Scientist: The target is the fumarate reductase/succinate dehydrogenase flavoprotein-like C-terminal domain-containing protein from Rhodobacterales.

Target sequence: MLADLRNTMTNNVGVVRSASGLKQALRDIAKLETANRACQSFVNMTATATLIATAALLREESRGGHFRKDFPKTDNTQAHRSRLTLDQAMTVRAKIIENGP

Starting minibinder: MIAIERFPDKWILILRYDKHASPEAQAAAINRLIELVGDEPDVRSGRLTVDEDDNGFEITRERAN

Folding the sequences together gives this model.
């Protein structure tokens, strides 16, 4: 289970980011979380992963260490600090799952 | 760069992007940060937030008392 989370984050969030990859990461994270919901340490990790992936999905630009291949240019209207709560991230994740395959 | 700052009623996990690090090193850092929260109390019982900019992000967990 931990290896699956690592692979999802590495492949879709850590190396190259795109809307489709980040949405797939969120679907995979939710599946892993549901399958392991009795394990509190794992659910802590999937909650954190959900925050990171959602923040990356919502920042539609490339800047610093954040590279969105679908938005390769820096967007100066996004040159600001962004804040996201877990509740907001879970809402985005739920919508992505609802709109799934 | 990963750091943790602890206070009486919250903790902050900090990841700063390194412009000289490979994409693989950045991915490993993100996964290491995620794994650190596995040793913490139930993060969903408090307020969990992320603040992000071009230098990295900070994840804050505040106790919900």
């Amino acid at each position: 289970m931990l290896a699956d989370l690592r692979n999802t984050m590495t492949n879709n969030v850590g190396v190259v980011r795109s809307a489709s990859g980040l949405k797939q990461a969120l679907r995979d994270i939710a599946k892993l979380e549901t399958a392991n919901r009795a394990c509190q340490s794992f659910v802590n990790m999937t909650a954190t992963a959900t925050l990171i992936a959602t923040a990356a999905l919502l920042r539609e630009e490339s800047r610093g260490g954040h590279f969105r291949k679908d938005f390769p240019k820096t967007d100066n209207t996004q040159a600001h600090r962004s804040r996201l709560t877990l509740d907001q991230a879970m809402t985005v994740r739920a919508k992505i799952i609802e709109n799934g395959p | 760069m990963i750091a943790i700052e602890r206070f009486p009623d919250k903790w902050i996990l900090i990841l700063r992007y390194d412009k000289h690090a490979s994409p693989e090193a950045q991915a490993a850092a993100i996964n290491r940060l995620i794994e650190l929260v596995g040793d913490e109390p139930d993060v969903r019982s408090g307020r969990l937030t992320v603040d992000e900019d071009d230098n990295g992000f900070e994840i804050t967990r505040e106790r919900a008392n």

The structures and binding outcomes here are model predictions, so experiments might show something different.

What does R44L/A64R do for the binder?

Colleague: Predicted binding is improved, and this becomes the current lead. In a binder loop, Arg44 rests against target Val43, whereas Leu44 only grazes that area. Binder Ala64 has no stable partner, but Arg64 forms a salt bridge with target Asp87. Binder Asp54 also gains salt bridges to target Arg59 and Arg63. The added charge pairing may help, though neither mutation can be credited alone.

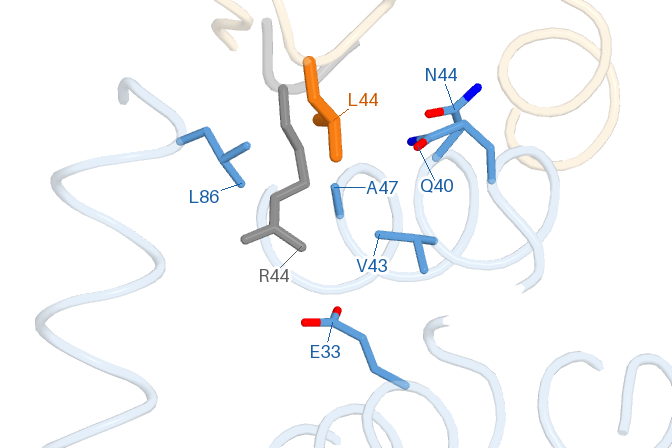
R44L near target Gln40, Val43 and Asn44, with the old side chain gray, the new one orange and target residues blue. Dashes in these pictures mark polar contacts in a single prediction; only those that persist from model to model count as bonds in the text.

Scientist: What happens with E35W/L48D/E52M?

Colleague: It ranks worse than the current lead. On the binder's third strand, Asp48 keeps the backbone pairing with target Leu86 but loses leucine's packing against target Leu51 and Leu86. A charge plausibly suits that greasy patch poorly. Binder Trp35 and Met52 also give up salt bridges to target Arg6 and Arg17, respectively, so the cause is uncertain.

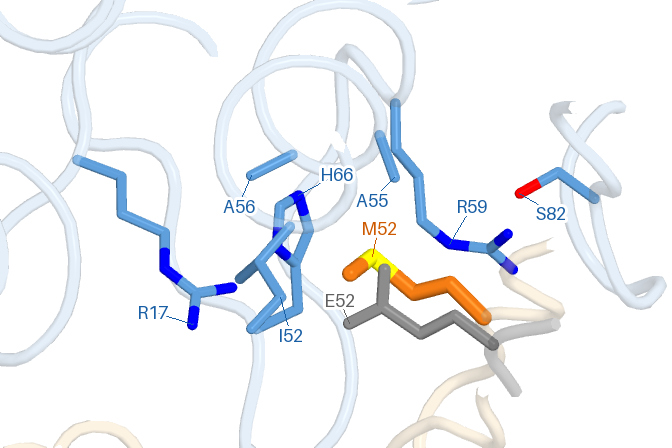
E52M with target Arg17, Ala55, Arg59 and Ser82.

Scientist: And D51E by itself?

Colleague: Predicted binding is essentially unchanged, so the lead stays. Binder Asp51, on the same strand, forms a salt bridge with target Arg83. The longer glutamate pairs with target Arg81 too, without evident benefit.

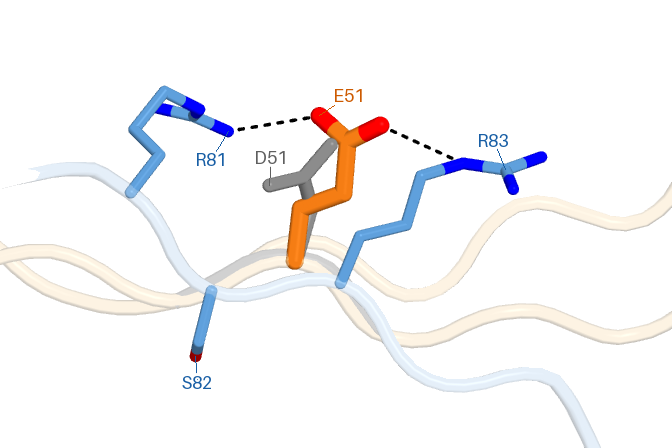
D51E beside target Arg81 and Arg83.

Scientist: How does Y17R/I34L/L48A fare?

Colleague: It is predicted to bind more weakly. Binder loop residue Arg17 brings a positive charge near the target's own Arg17. In the binder helix, Leu34 lacks isoleucine's contacts with target Met45 and Ile52, and on the strand, Ala48 no longer reaches target Leu51. Repulsion and thinner packing could both contribute.

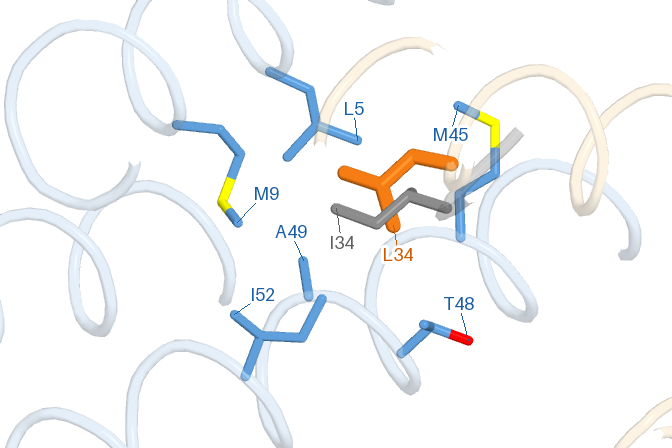
I34L among target Met9, Met45, Thr48, Ala49 and Ile52.

Scientist: What about A27V/D51N?

Colleague: It ranks about level with the lead and is not kept. Binder Val27 adds target Val15 to alanine's contacts with target Thr10 and Gly14. Binder Asn51 still lies against target Arg81 and Arg83 but cannot form a salt bridge. Either both changes matter little or they offset each other.

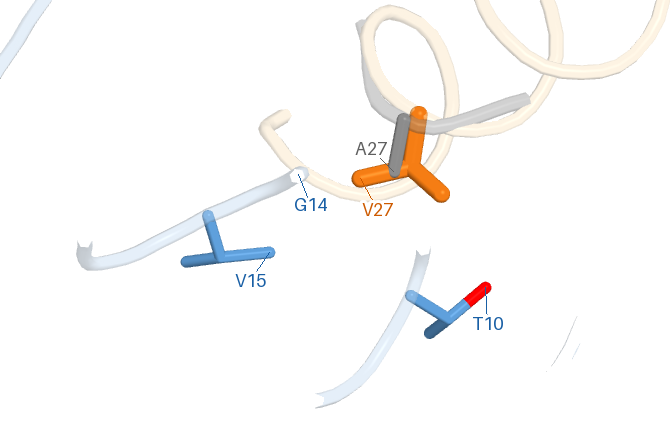
A27V facing target Thr10, Gly14 and Val15.

Scientist: Where does L44S/T49H take us?

Colleague: Predicted affinity decreases. Binder Ser44 touches target Gln40, while His49 keeps threonine's contact with target Thr85 and adds a hydrogen bond to target Arg83. Elsewhere, binder Ile34 loses target Thr48, and binder Glu40 loses its backbone hydrogen bond to target Asn44. Such losses may outweigh the local gains.

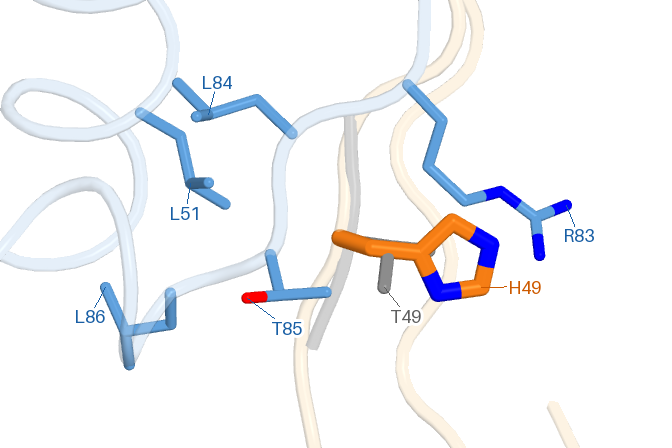
T49H alongside target Arg83 and Thr85.

Scientist: What comes of N31H/L48I?

Colleague: Predicted binding is greatly reduced, and the direct contacts don't explain it. Like asparagine, binder His31 hydrogen-bonds to target Thr10 and the backbone of target Arg6, and binder Ile48 retains leucine's partners. Other links disappear, including binder Asp54's salt bridge to target Arg59, so the new shapes may shift how the binder sits.

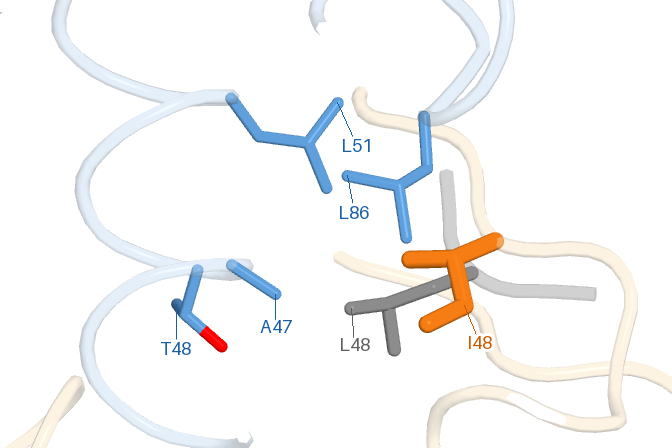
L48I next to target Leu51 and Leu86.

Scientist: And the charge reversal E35K?

Colleague: Predicted affinity holds about steady, and the lead stays. Helix residue Glu35 of the binder touches target Leu2 and Met45 and pairs with target Arg6. Lysine keeps only the Met45 contact, which suggests that this salt bridge is dispensable.

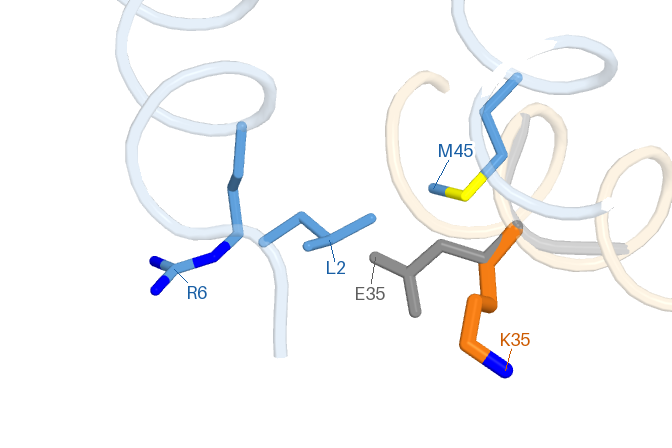
E35K with target Leu2, Arg6 and Met45.

Scientist: What does D54E do?

Colleague: It is predicted to bind more tightly and becomes the current lead. Binder loop residue Asp54 has salt bridges to target Arg59 and Arg63. Glu54 gives these up, lying against target Arg63 and Gly64 and making a backbone-to-backbone hydrogen bond with target Gly65. Binder Tyr17 also gains a hydrogen bond to target Arg17. Since the charge is the same, the extra length probably lets the two loops fit together better.

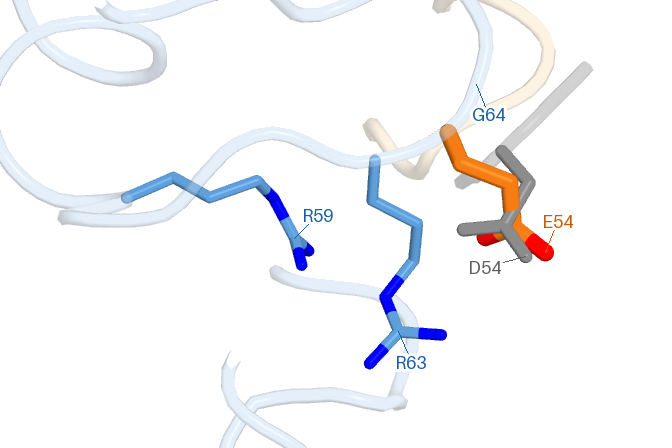
D54E near target Arg59, Arg63 and Gly64.

Scientist: How about T49S?

Colleague: Predicted binding is about the same, so threonine stays. Binder Thr49 rests on target Leu84 and Thr85, which the smaller serine only brushes. That packing seems to contribute little.

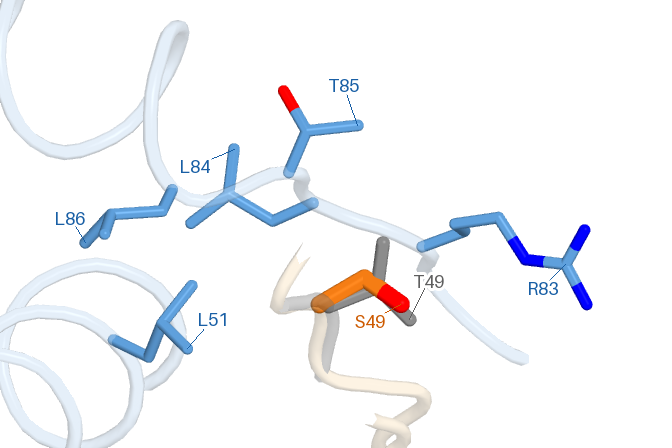
T49S beside target Leu84 and Thr85.

Scientist: What follows from I30L/V50Q?

Colleague: This step ranks far worse. Binder Leu30 sits closer to target Val13 and Ile52 than isoleucine does. But binder Gln50 loses valine's packing with target Leu51 and Leu84, and its backbone pairs with target Ser82 instead of Leu84. Target Leu86 likewise switches from binder Leu48 to Gly46. The strand pairing has slipped, perhaps because polar glutamine is unsuited to valine's hydrophobic site.

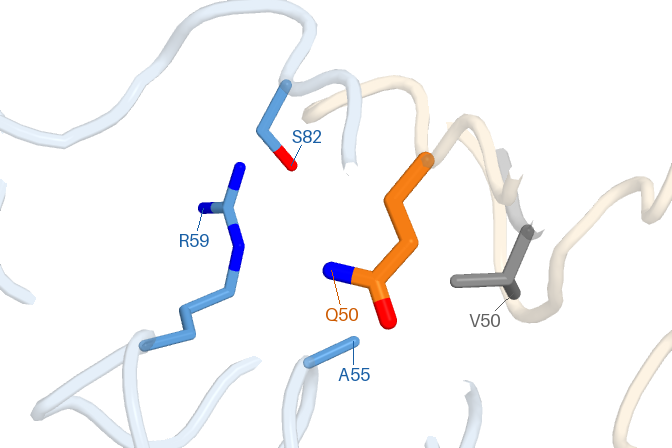
V50Q near target Ala55, Arg59 and Ser82, with the old binder overlaid on the new pose.

Scientist: And E24D/L44F/L48I?

Colleague: Predicted affinity decreases. Binder Asp24 and Phe44 make no lasting target contact, where their predecessors make only glancing ones. Binder Ile48 again keeps leucine's partners, while binder Ile34 loses target Thr48 and binder Glu40 loses target Asn44. Isoleucine's branching at position 48 is a suspect, as in N31H/L48I, but neither step isolates it.

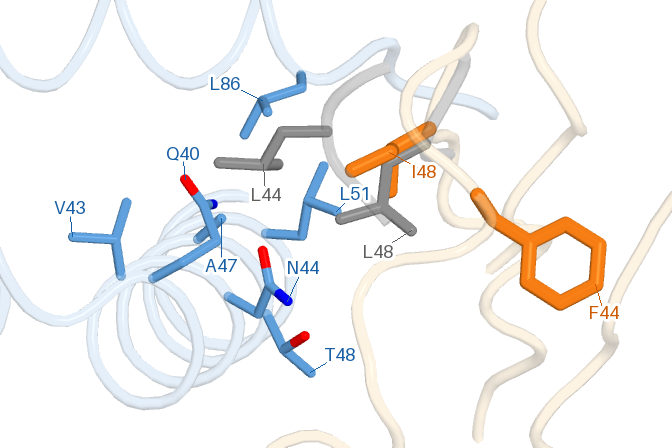
L48I and L44F with target Val43, Asn44, Leu51 and Leu86.

Scientist: What is the effect of A3V?

Colleague: Predicted binding is effectively unchanged, and the mutation is dropped. This position on the binder's first strand has no steady hold on the target with either side chain.

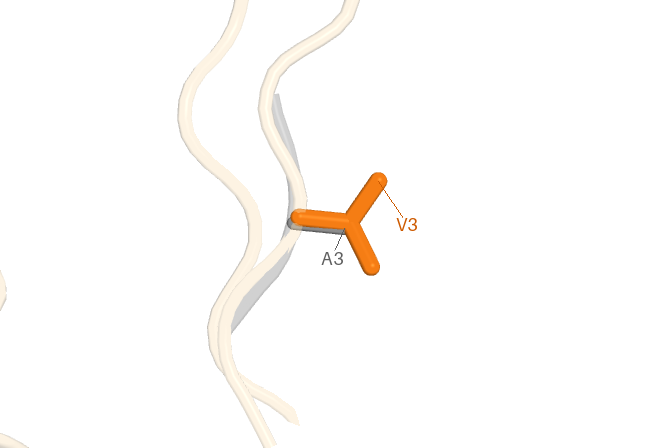
A3V, with no target residue near enough to be drawn.

Scientist: How does D51E/E52M/F57W turn out?

Colleague: Predicted affinity increases, making this the current lead. Binder Glu51 forms salt bridges with target Arg81 and Arg83, where aspartate in the preceding lead only touches Arg83. Binder Met52 loses glutamate's salt bridge to target Arg59 but still lies against it, adds target His66 and keeps the backbone pairing with target Ser82. Binder Trp57, like phenylalanine, contacts target Ile52, which binder Ile30 now reaches too. D51E alone is neutral in an earlier lead, so packing from the other mutations, or the combination, may be responsible.

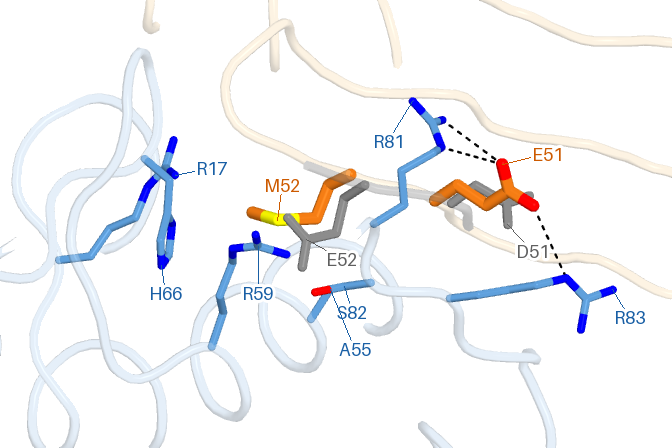
E52M and D51E with target Arg59, His66, Arg81, Ser82 and Arg83.

Scientist: What about A27Y/E35W?

Colleague: It is predicted to bind more weakly. Binder Tyr27 adds a hydrogen bond to target Thr10, but binder Trp35 loses target Leu2 and Arg6, keeping only Met45. Between them, binder Asn31 loses its hold on target Arg6. The bulky rings may keep the helix from seating closely.

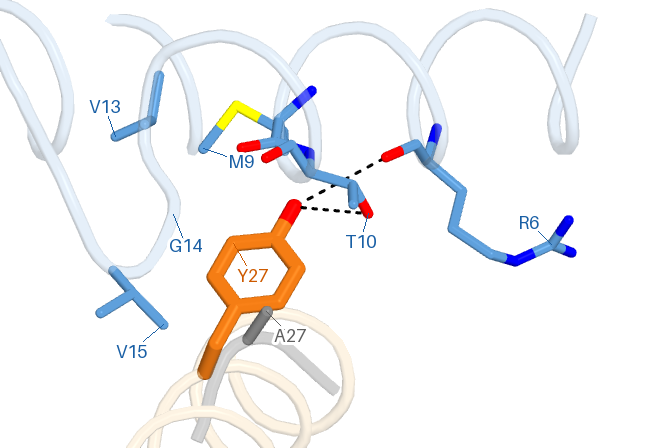
A27Y facing target Arg6, Thr10 and Gly14.

Scientist: And E35Q/E54L/E58D?

Colleague: Predicted binding is sharply reduced. Binder Gln35 loses the salt bridge to target Arg6, although E35K suggests that is tolerable. Binder Leu54 keeps its contacts with target Arg63 and Gly65, and binder Asp58 still pairs with target Arg81. Packing lapses between binder Tyr17 and target Gly64, and between binder Met52 and target Ser82, but the contacts hardly explain so large a drop.

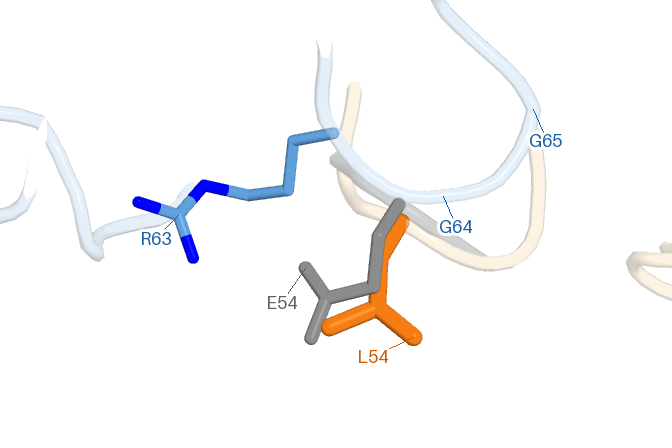
E54L beside target Arg63, Gly64 and Gly65.

Scientist: What does I34F/L44K/E51D give?

Colleague: It ranks far worse. Binder Phe34 reaches target Leu5 and Arg6 while abandoning target Thr48 and Ile52, and binder Ala27 loses target Thr10 and Gly14. The larger ring may displace the helix. However, binder Lys44 also settles against target Val43, Ala47 and Leu86, and binder Asp51 loses the salt bridge to target Arg81, so the effects can't be separated.

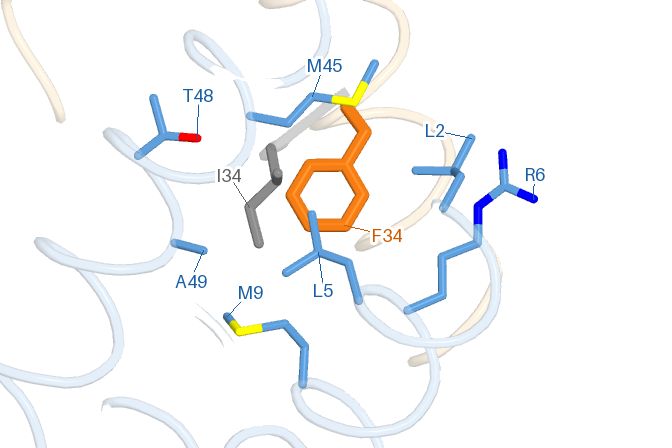
I34F among target Leu5, Arg6, Met9, Met45 and Thr48.

Scientist: Which design is best overall?

Colleague: The current lead, carrying R44L/D51E/E52M/D54E/F57W/A64R. It ranks far better than the start, and its interface is predicted with confidence.

Final sequence: MIAIERFPDKWILILRYDKHASPEAQAAAINRLIELVGDEPDVLSGRLTVEMDENGWEITRERRN

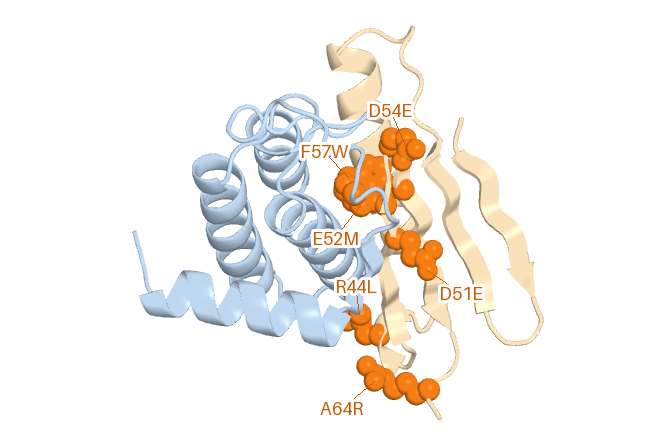
The whole final complex, with the target pale blue, the binder pale orange and side chains that differ from the start as orange spheres.

Scientist: So what does this target want from a binder?

Colleague: The predictions favor a strand whose Leu48, Val50 and Met52 pair backbones with target Leu86, Leu84 and Ser82, with the hydrophobic Leu48 and Val50 covering target Leu51. On the binder helix, they favor Ile34 against target Met9, Met45 and Ile52, Asn31 hydrogen-bonding to target Arg6 and Thr10, and a small residue at 27. Binder position 54 does better with glutamate than aspartate, the only gain traced to a single mutation. The best design also sets aromatic Trp57 against target Ile52, and acidic side chains at 51, 53 and 58 around target Arg81 and Arg83, though an individual salt bridge can matter little.

The predictions disfavor designs that replace binder Leu48 or Ile34, put a polar residue at 50, crowd the helix face with rings, or bring a positive charge near target Arg17. Those warnings all come from combined mutations, so each remains an inference.